Client: Which surface of this Gigaspora histidine kinase does my three-helix minibinder cover?

Target: MLSSEIKMNNSNWGWIKLHWSSNSIWLNTEIEILQQISNQISLTIFYKTLIEENLKKEVQIRAETIANKIKTQISANLSHGAIIGLISTFDQSTLTNDQKDTINIIQYASDSVLSIVNKILNVAKLETYQITSINTIFDLLEKVIEQL

Starting binder: ETEEELLEELDDAIERLYAAVEKASDDDPDIKEAALSVLEEATEAQEFLKAYVEYGGDEDFEELIEELEEEEQ

In silico complex, binder last:
Amino acid sequence: MLSSEIKMNNSNWGWIKLHWSSNSIWLNTEIEILQQISNQISLTIFYKTLIEENLKKEVQIRAETIANKIKTQISANLSHGAIIGLISTFDQSTLTNDQKDTINIIQYASDSVLSIVNKILNVAKLETYQITSINTIFDLLEKVIEQL
Amino acid sequence: ETEEELLEELDDAIERLYAAVEKASDDDPDIKEAALSVLEEATEAQEFLKAYVEYGGDEDFEELIEELEEEEQ
């Protein structure tokens, strides 16, 4: 049995292992070919890894930009518009208990929506990063197999 | 907390806003208008977040976001 190591960033990524009949010996040219194939696979994995890292950065930046835009738009609309307008138009001493209850419900719900929006956006960003990494690894393996 | 649990909490908050709209009377048009405005914004946020959670990182979701950005211009 003959084997050659595939490395990524000075760490072992895997092995190519070849079996020959027990009646045969390995020629130097066959050993050199295995090493060339192993080196080509390592280079392909390295190149694919660099491409995937750049794609991950672009996805991360775009997801964060979109999440921040949605967060800013929702926060500005919920905190700025209706509630601030109500406070500025009412003297609290002239409001009935029913009117105060309604204003408090609106304010509480607005704060709750904003808090939930932030929580959802943070969770979704973490899941996106994990999913992208797993798919990238599987796709790289498929590309390596196709090139052999 | 899972995204599904958080979306249920958001739906509960929207139900409370809907109740505020129903509680506001025609005698209090400023309060009713404020409640309707908040409800509209919360409902729009809910729709965007459902899409973001369901399709986040998907090519279809990226196309949807690009279309929304074009409409803002």
């Amino acid at each position: 049995m003959l084997s050659s190591e595939i490395k990524m960033n000075n760490s072992n990524w895997g092995w190519i292992k070849l079996h020959w009949s027990s009646n045969s010996i390995w020629l130097n040219t066959e050993i050199e070919i295995l090493q060339q194939i192993s080196n080509q696979i390592s280079l392909t994995i390295f190149y694919k890894t660099l491409i995937e890292e750049n794609l991950k950065k672009e996805v991360q930046i775009r997801a964060e930009t979109i999440a921040n835009k949605i967060k800013t738009q929702i926060s500005a609309n919920l905190s700025h518009g209706a509630i601030i307008g109500l406070i500025s138009t009412f003297d609290q001493s002239t409001l009935t208990n029913d009117q105060k209850d309604t204003i408090n419900i609106i304010q509480y719900a607005s704060d709750s929506v904003l808090s939930i929006v932030n929580k959802i956006l943070n969770v979704a960003k973490l899941e996106t990063y994990q999913i992208t990494s797993i798919n990238t690894i599987f796709d790289l393996l498929e590309k390596v197999i196709e090139q052999l | 907390e899972t995204e599904e649990e958080l979306l249920e909490e958001l739906d509960d908050a929207i139900e409370r806003l809907y109740a505020a709209v129903e509680k506001a009377s025609d005698d209090d048009p400023d309060i009713k208008e404020a409640a309707l405005s908040v409800l509209e914004e919360a409902t729009e946020a809910q729709e965007f977040l459902k899409a973001y959670v369901e399709y986040g990182g998907d090519e279809d979701f990226e196309e949807l976001i690009e279309e929304l950005e074009e409409e803002e211009q």

Consultant: A largely hydrophobic, helical face, roughly from target Ile66 to Ala124. All structures and binding effects here are computed estimates, untested by experiment. Each mutant alters the parent, the best binder so far, and replaces it only by improving on it.

Client: Binder Tyr52 rests on target Ala124. Is my colleague right that Tyr52→Phe weakens binding?

Consultant: No, predicted binding is comparable. Phenylalanine keeps that contact and adds target Leu121, so the hydroxyl seems dispensable here.

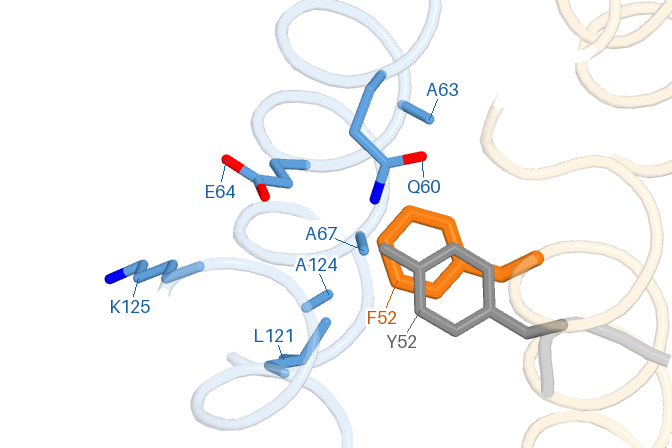
Tyr52→Phe near target Leu121 and Ala124, with the old side chain gray, the new one orange and target residues blue. Only one of the repeated predictions is pictured each time, with dashes for its possible hydrogen bonds; a bond that most other predictions lack is treated as absent in the text.

Client: Ile65, in helix 3, touches target Ile66. What happens to affinity with Ile65→Glu?

Consultant: Predicted affinity holds steady. The binder shifts and glutamate finds no lasting partner, suggesting the original contact contributes little.

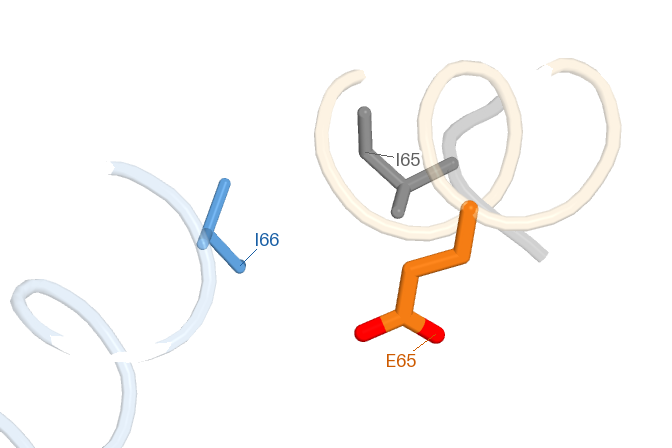
Ile65→Glu near target Ile66, with the old binder overlaid on the new pose.

Client: Ala34, in helix 2, meets target Ala82 and Leu86. How's binding affected by Ala34→Leu?

Consultant: Very positively, in the prediction, making this the new parent. The binder repositions, and leucine reaches target Ile83, Leu86, Ile87, Phe90 and Ile106, probably filling a hydrophobic hollow that alanine leaves empty. Binder Lys23 also gains a salt bridge to target Asp98.

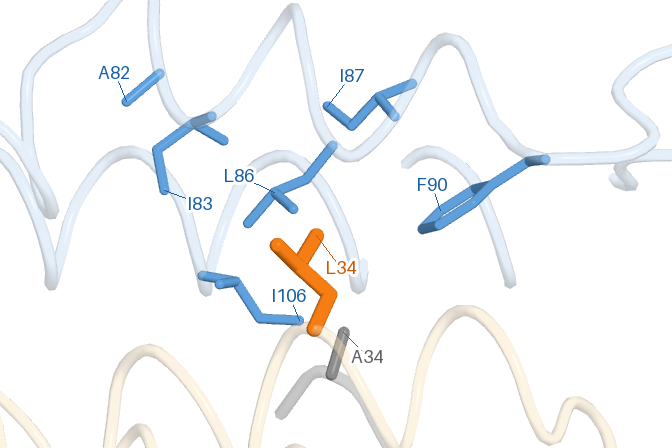
Ala34→Leu among target Ile83, Leu86, Ile87, Phe90 and Ile106.

Client: Asp30 now lies against target Phe90. Does Asp30→Glu make a better binder?

Consultant: No, the prediction is no different. Glutamate meets the same ring, and its extra length apparently adds little.

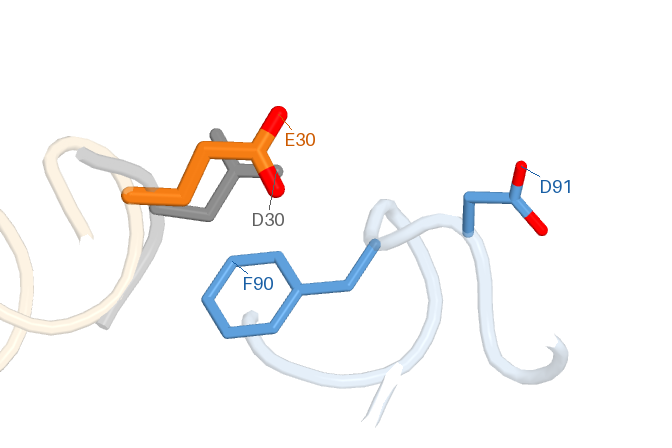
Asp30→Glu beside target Phe90 and Asp91.

Client: Leu10 touches target Val113 and Ile116, and Phe48 touches target Ala67, Ile70 and Leu121. Does Leu10→Ile/Phe48→Trp bind more poorly, as my colleague suspects?

Consultant: Yes, the prediction agrees. Isoleucine keeps only target Ile116, and tryptophan only Ile70. Altered branching or extra bulk could each spoil the fit.

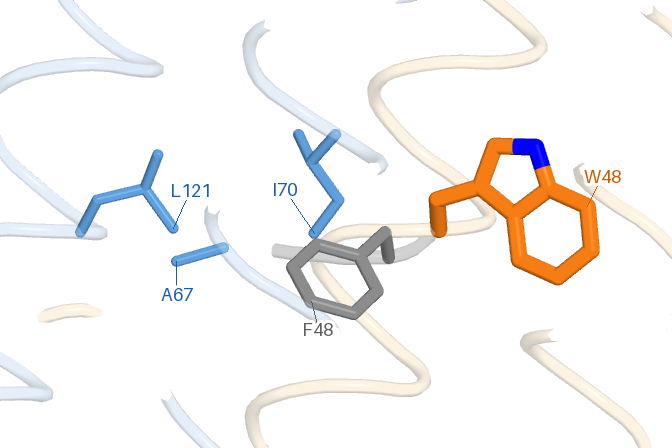
Phe48→Trp near target Ala67, Ile70 and Leu121.

Client: Leu17 contacts target Ile106 and Ala109, while Leu34 occupies the hollow. What does Leu17→Val/Leu34→Asn do to affinity?

Consultant: Predicted affinity falls sharply, and no reliable bound arrangement emerges. A polar amide probably suits that greasy hollow badly, though the shorter valine may contribute.

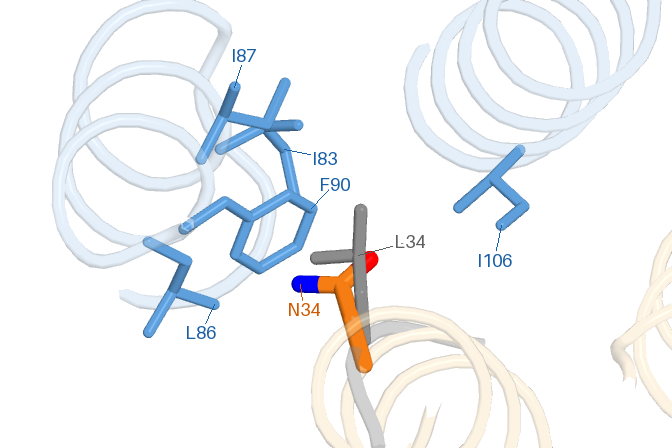
Leu34→Asn, overlaid on the parent's pose, among target Ile83, Leu86, Ile87, Phe90 and Ile106.

Client: Leu6 lies on target Ile116, Lys119 and Ile120, and Ala35 on target Ile106. How does Leu6→Val/Ala35→Gly affect binding?

Consultant: Very negatively, by prediction, leaving the binder's placement uncertain. Both mutations remove nonpolar surface and favor helices less, so either could be responsible.

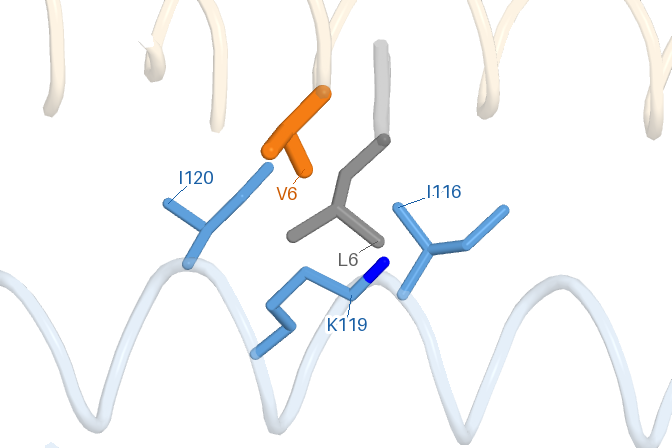
Leu6→Val near target Ile116, Lys119 and Ile120.

Client: Tyr52 now sits against target Ile120 and Leu121. Is Tyr52→Asn an improvement?

Consultant: No, it is predicted to be far worse. Asparagine holds no steady contact, probably being too short and polar for this patch.

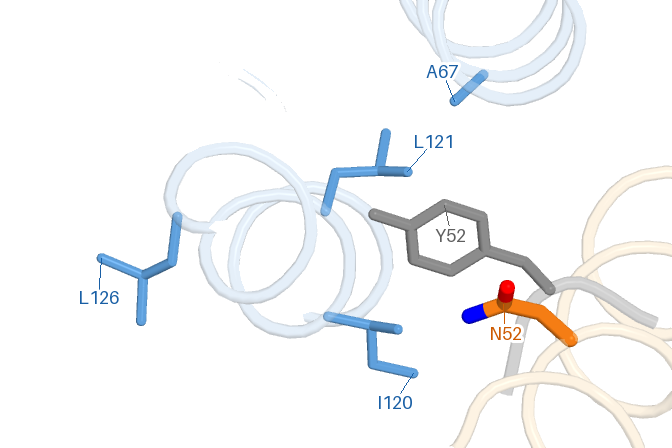
Tyr52→Asn near target Ile120 and Leu121.

Client: Glu3 grazes target Val123 and Lys125, and Ala35 meets target Ile106. My colleague expects weaker binding from Glu3→Phe/Ala35→Trp. Do you?

Consultant: Yes, much weaker in the model. Phenylalanine reaches target Ile120, Val123, Ala124 and Glu127, and tryptophan adds target Gly81 and Ala82. But the binder shifts, and its Leu7 and Leu17 lose contacts. Tryptophan may wedge the helices apart, though its effect isn't isolated.

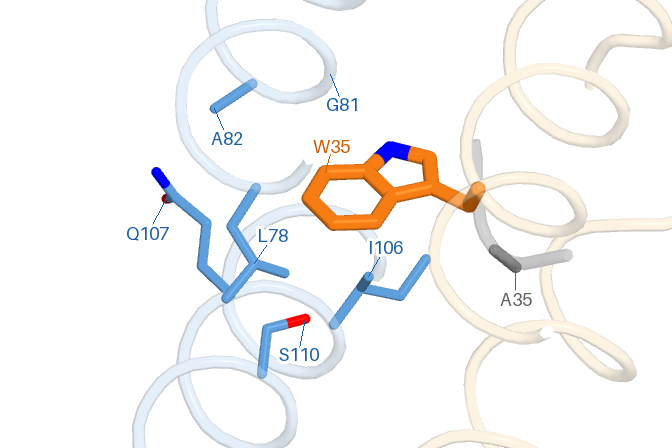
Ala35→Trp near target Gly81, Ala82 and Ile106.

Client: Glu1 forms a salt bridge with target Lys119. Glu41 hydrogen-bonds to target Asn77 and touches Leu78. Where does affinity go with Glu1→Ile/Glu41→Ile?

Consultant: Far down, the model says. Both polar bonds vanish, and although Ile41 meets target Gln73, Ile74 and Asn77, binder Leu34 slips off target Ile87 and Phe90. Either polar bond may help position the binder.

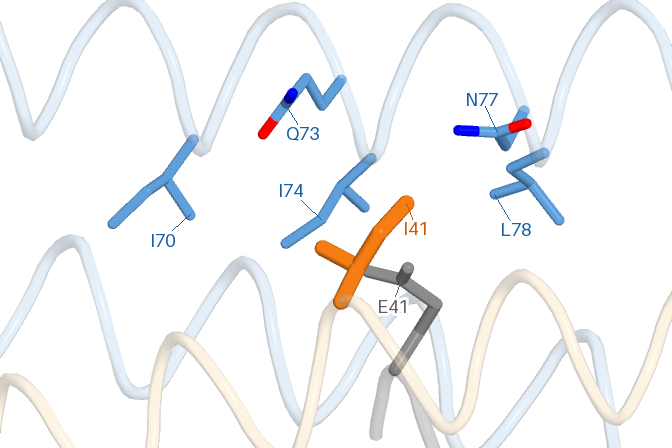
Glu41→Ile near target Gln73, Ile74, Asn77 and Leu78.

Client: Loop residue Asp28 hydrogen-bonds to target Gln99, and Ala42 touches target Val113. How's binding affected by Asp28→Ser/Ala42→Ile?

Consultant: The predicted effect is strongly negative. Serine keeps the hydrogen bond and isoleucine adds target Ile74, but the binder moves and loses the salt bridges from its Glu1 and Lys23. Crowding at 42 is my unconfirmed suspicion.

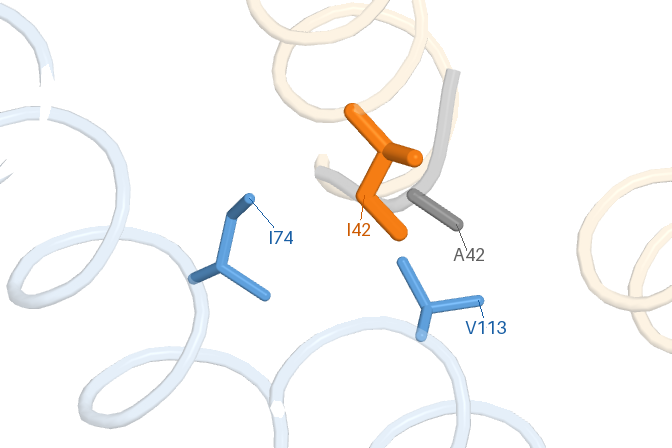
Ala42→Ile beside target Ile74 and Val113.

Client: Back to Tyr52, on target Ile120 and Leu121. Does Tyr52→Met make a better binder?

Consultant: No, a worse one by prediction. Methionine touches target Leu121 and Ala124, as phenylalanine does in the starting design, so a rigid aromatic ring may matter beyond greasiness alone.

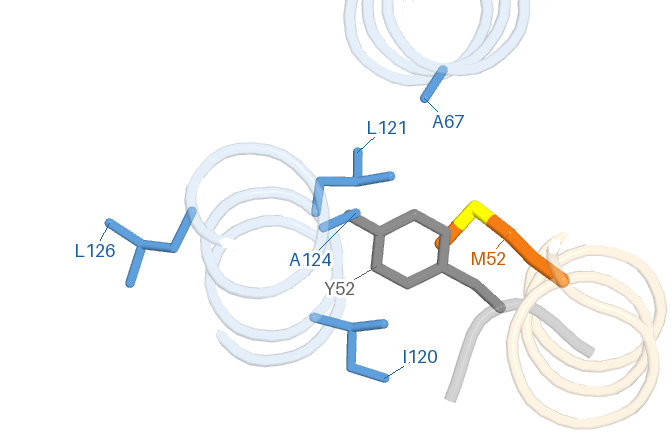
Tyr52→Met near target Ile120, Leu121 and Ala124.

Client: Asp28 bonds to target Gln99, and Leu49 touches target Val117, Ile120 and Leu121. Is Asp28→Asn/Leu49→Ala weaker, as my colleague thinks?

Consultant: No, it is predicted to bind more strongly and becomes the parent. Asparagine touches target Gln99 without the hydrogen bond, and alanine keeps only Ile120. Binder Glu3, Glu9 and Leu10 gain contacts, so perhaps a smaller residue 49 lets helix 1 settle, but neither mutation can claim sole credit.

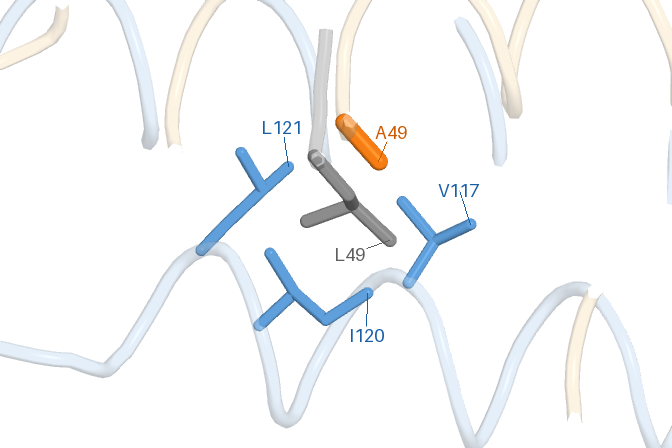
Leu49→Ala near target Val117, Ile120 and Leu121.

Client: Arg16 skims the target around Ile105 and Ala109, and Ala45 rests on target Ile74. What happens to affinity with Arg16→Asn/Ala45→Glu?

Consultant: Computed affinity drops steeply. Asparagine remains marginal, while glutamate meets target Val113 as the binder shifts. Putting a charge among hydrophobic residues is the likelier cause.

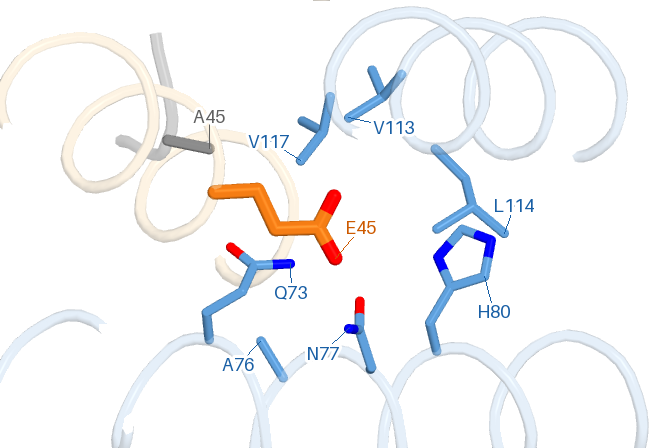
Ala45→Glu near target Gln73, Asn77, Val113 and Val117.

Client: Leu7 contacts target Ile120, and Phe48 target Ile70. How does binding respond to Leu7→Phe/Phe48→Leu?

Consultant: Positively, in the model, so both mutations enter the parent. Each keeps its partner, and binder Asp27 gains a hydrogen bond to target Gln99. The contacts don't clearly explain the gain or show which mutation drives it.

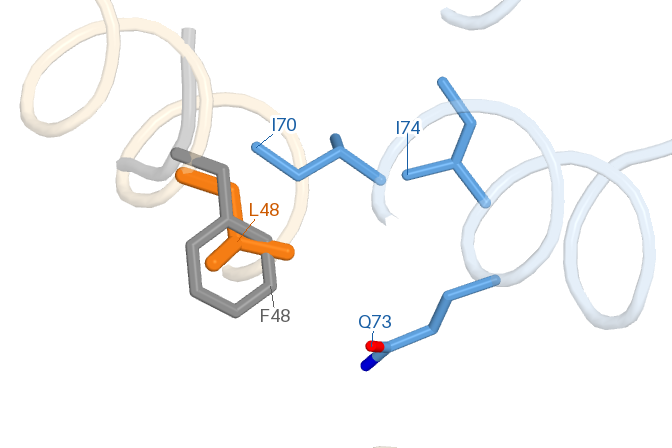
Phe48→Leu near target Ile70, Gln73 and Ile74.

Client: Glu3 now touches target Ala124, and Ala13 lightly brushes the target from Ala109 to Ile116. Does Glu3→Leu/Ala13→Gln improve the binder?

Consultant: No, predicted binding is about the same. Leucine meets target Ile120 and Val123, and glutamine target Ser112. These positions may be tolerant, or the effects may cancel.

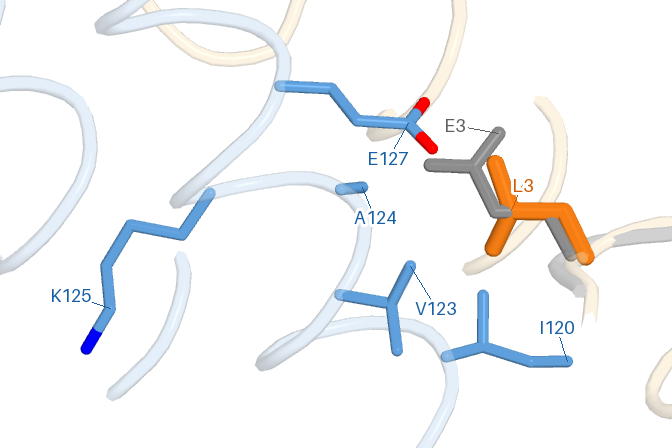
Glu3→Leu near target Ile120, Val123 and Ala124.

Client: Ala42 still faces target Val113. Is my colleague right that Ala42→Leu binds more poorly?

Consultant: Yes, far more poorly by prediction. Leucine adds target Leu78 and Ser110, but binder Glu3, Leu6 and Ala20 each lose a contact. As with the isoleucine mutant, bulk here probably pries helix 1 away.

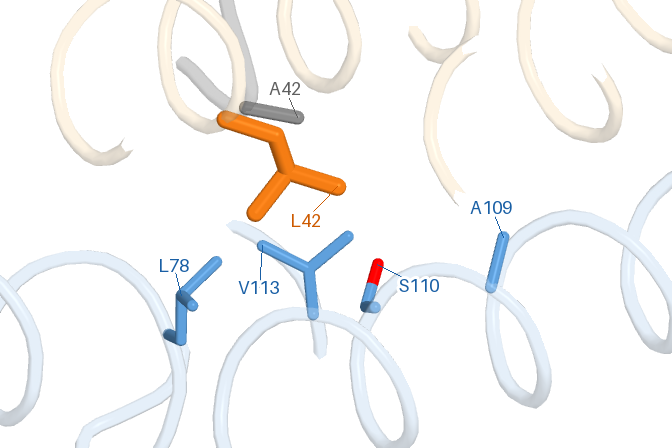
Ala42→Leu among target Leu78, Ser110 and Val113.

Client: Which design comes out best?

Consultant: The one carrying Leu7→Phe/Asp28→Asn/Ala34→Leu/Phe48→Leu/Leu49→Ala, predicted to bind far better than the start, with a confidently modeled interface.

Its sequence: ETEEELFEELDDAIERLYAAVEKASDDNPDIKELALSVLEEATEAQELAKAYVEYGGDEDFEELIEELEEEEQ

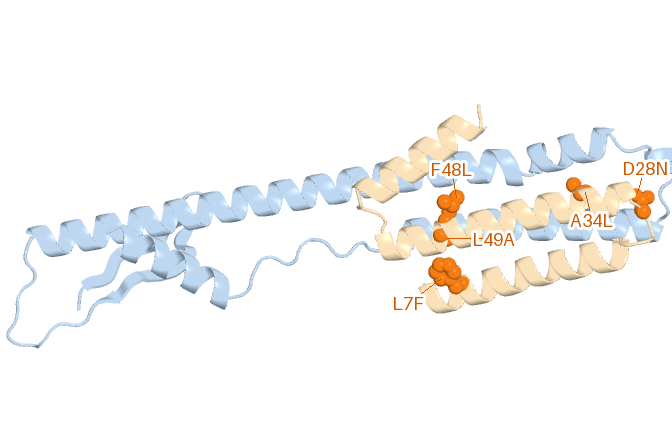
The final complex, with the target pale blue, the binder pale orange and side chains that differ from the start as orange spheres.

Client: So what does this target want from a binder?

Consultant: The predictions favor leucine at binder position 34, in the hollow by target Leu86, Ile87, Phe90 and Ile106, and an aromatic ring at 52, near target Leu121. Binder Leu6, Phe7, Leu10 and Leu17 supply hydrophobic cover from target Ile106 to Ile120, while Lys23, Asp27 and Glu41 make polar bonds to target Asp98, Gln99 and Asn77.

They also favor keeping binder position 42 small. Alanine seems to suit 35, 45 and 49, and leucine 48, though that evidence comes from paired mutations. Avoid polar side chains facing the hydrophobic patches and bulk where the helices already sit close, since extra contacts at one position can cost the fit elsewhere.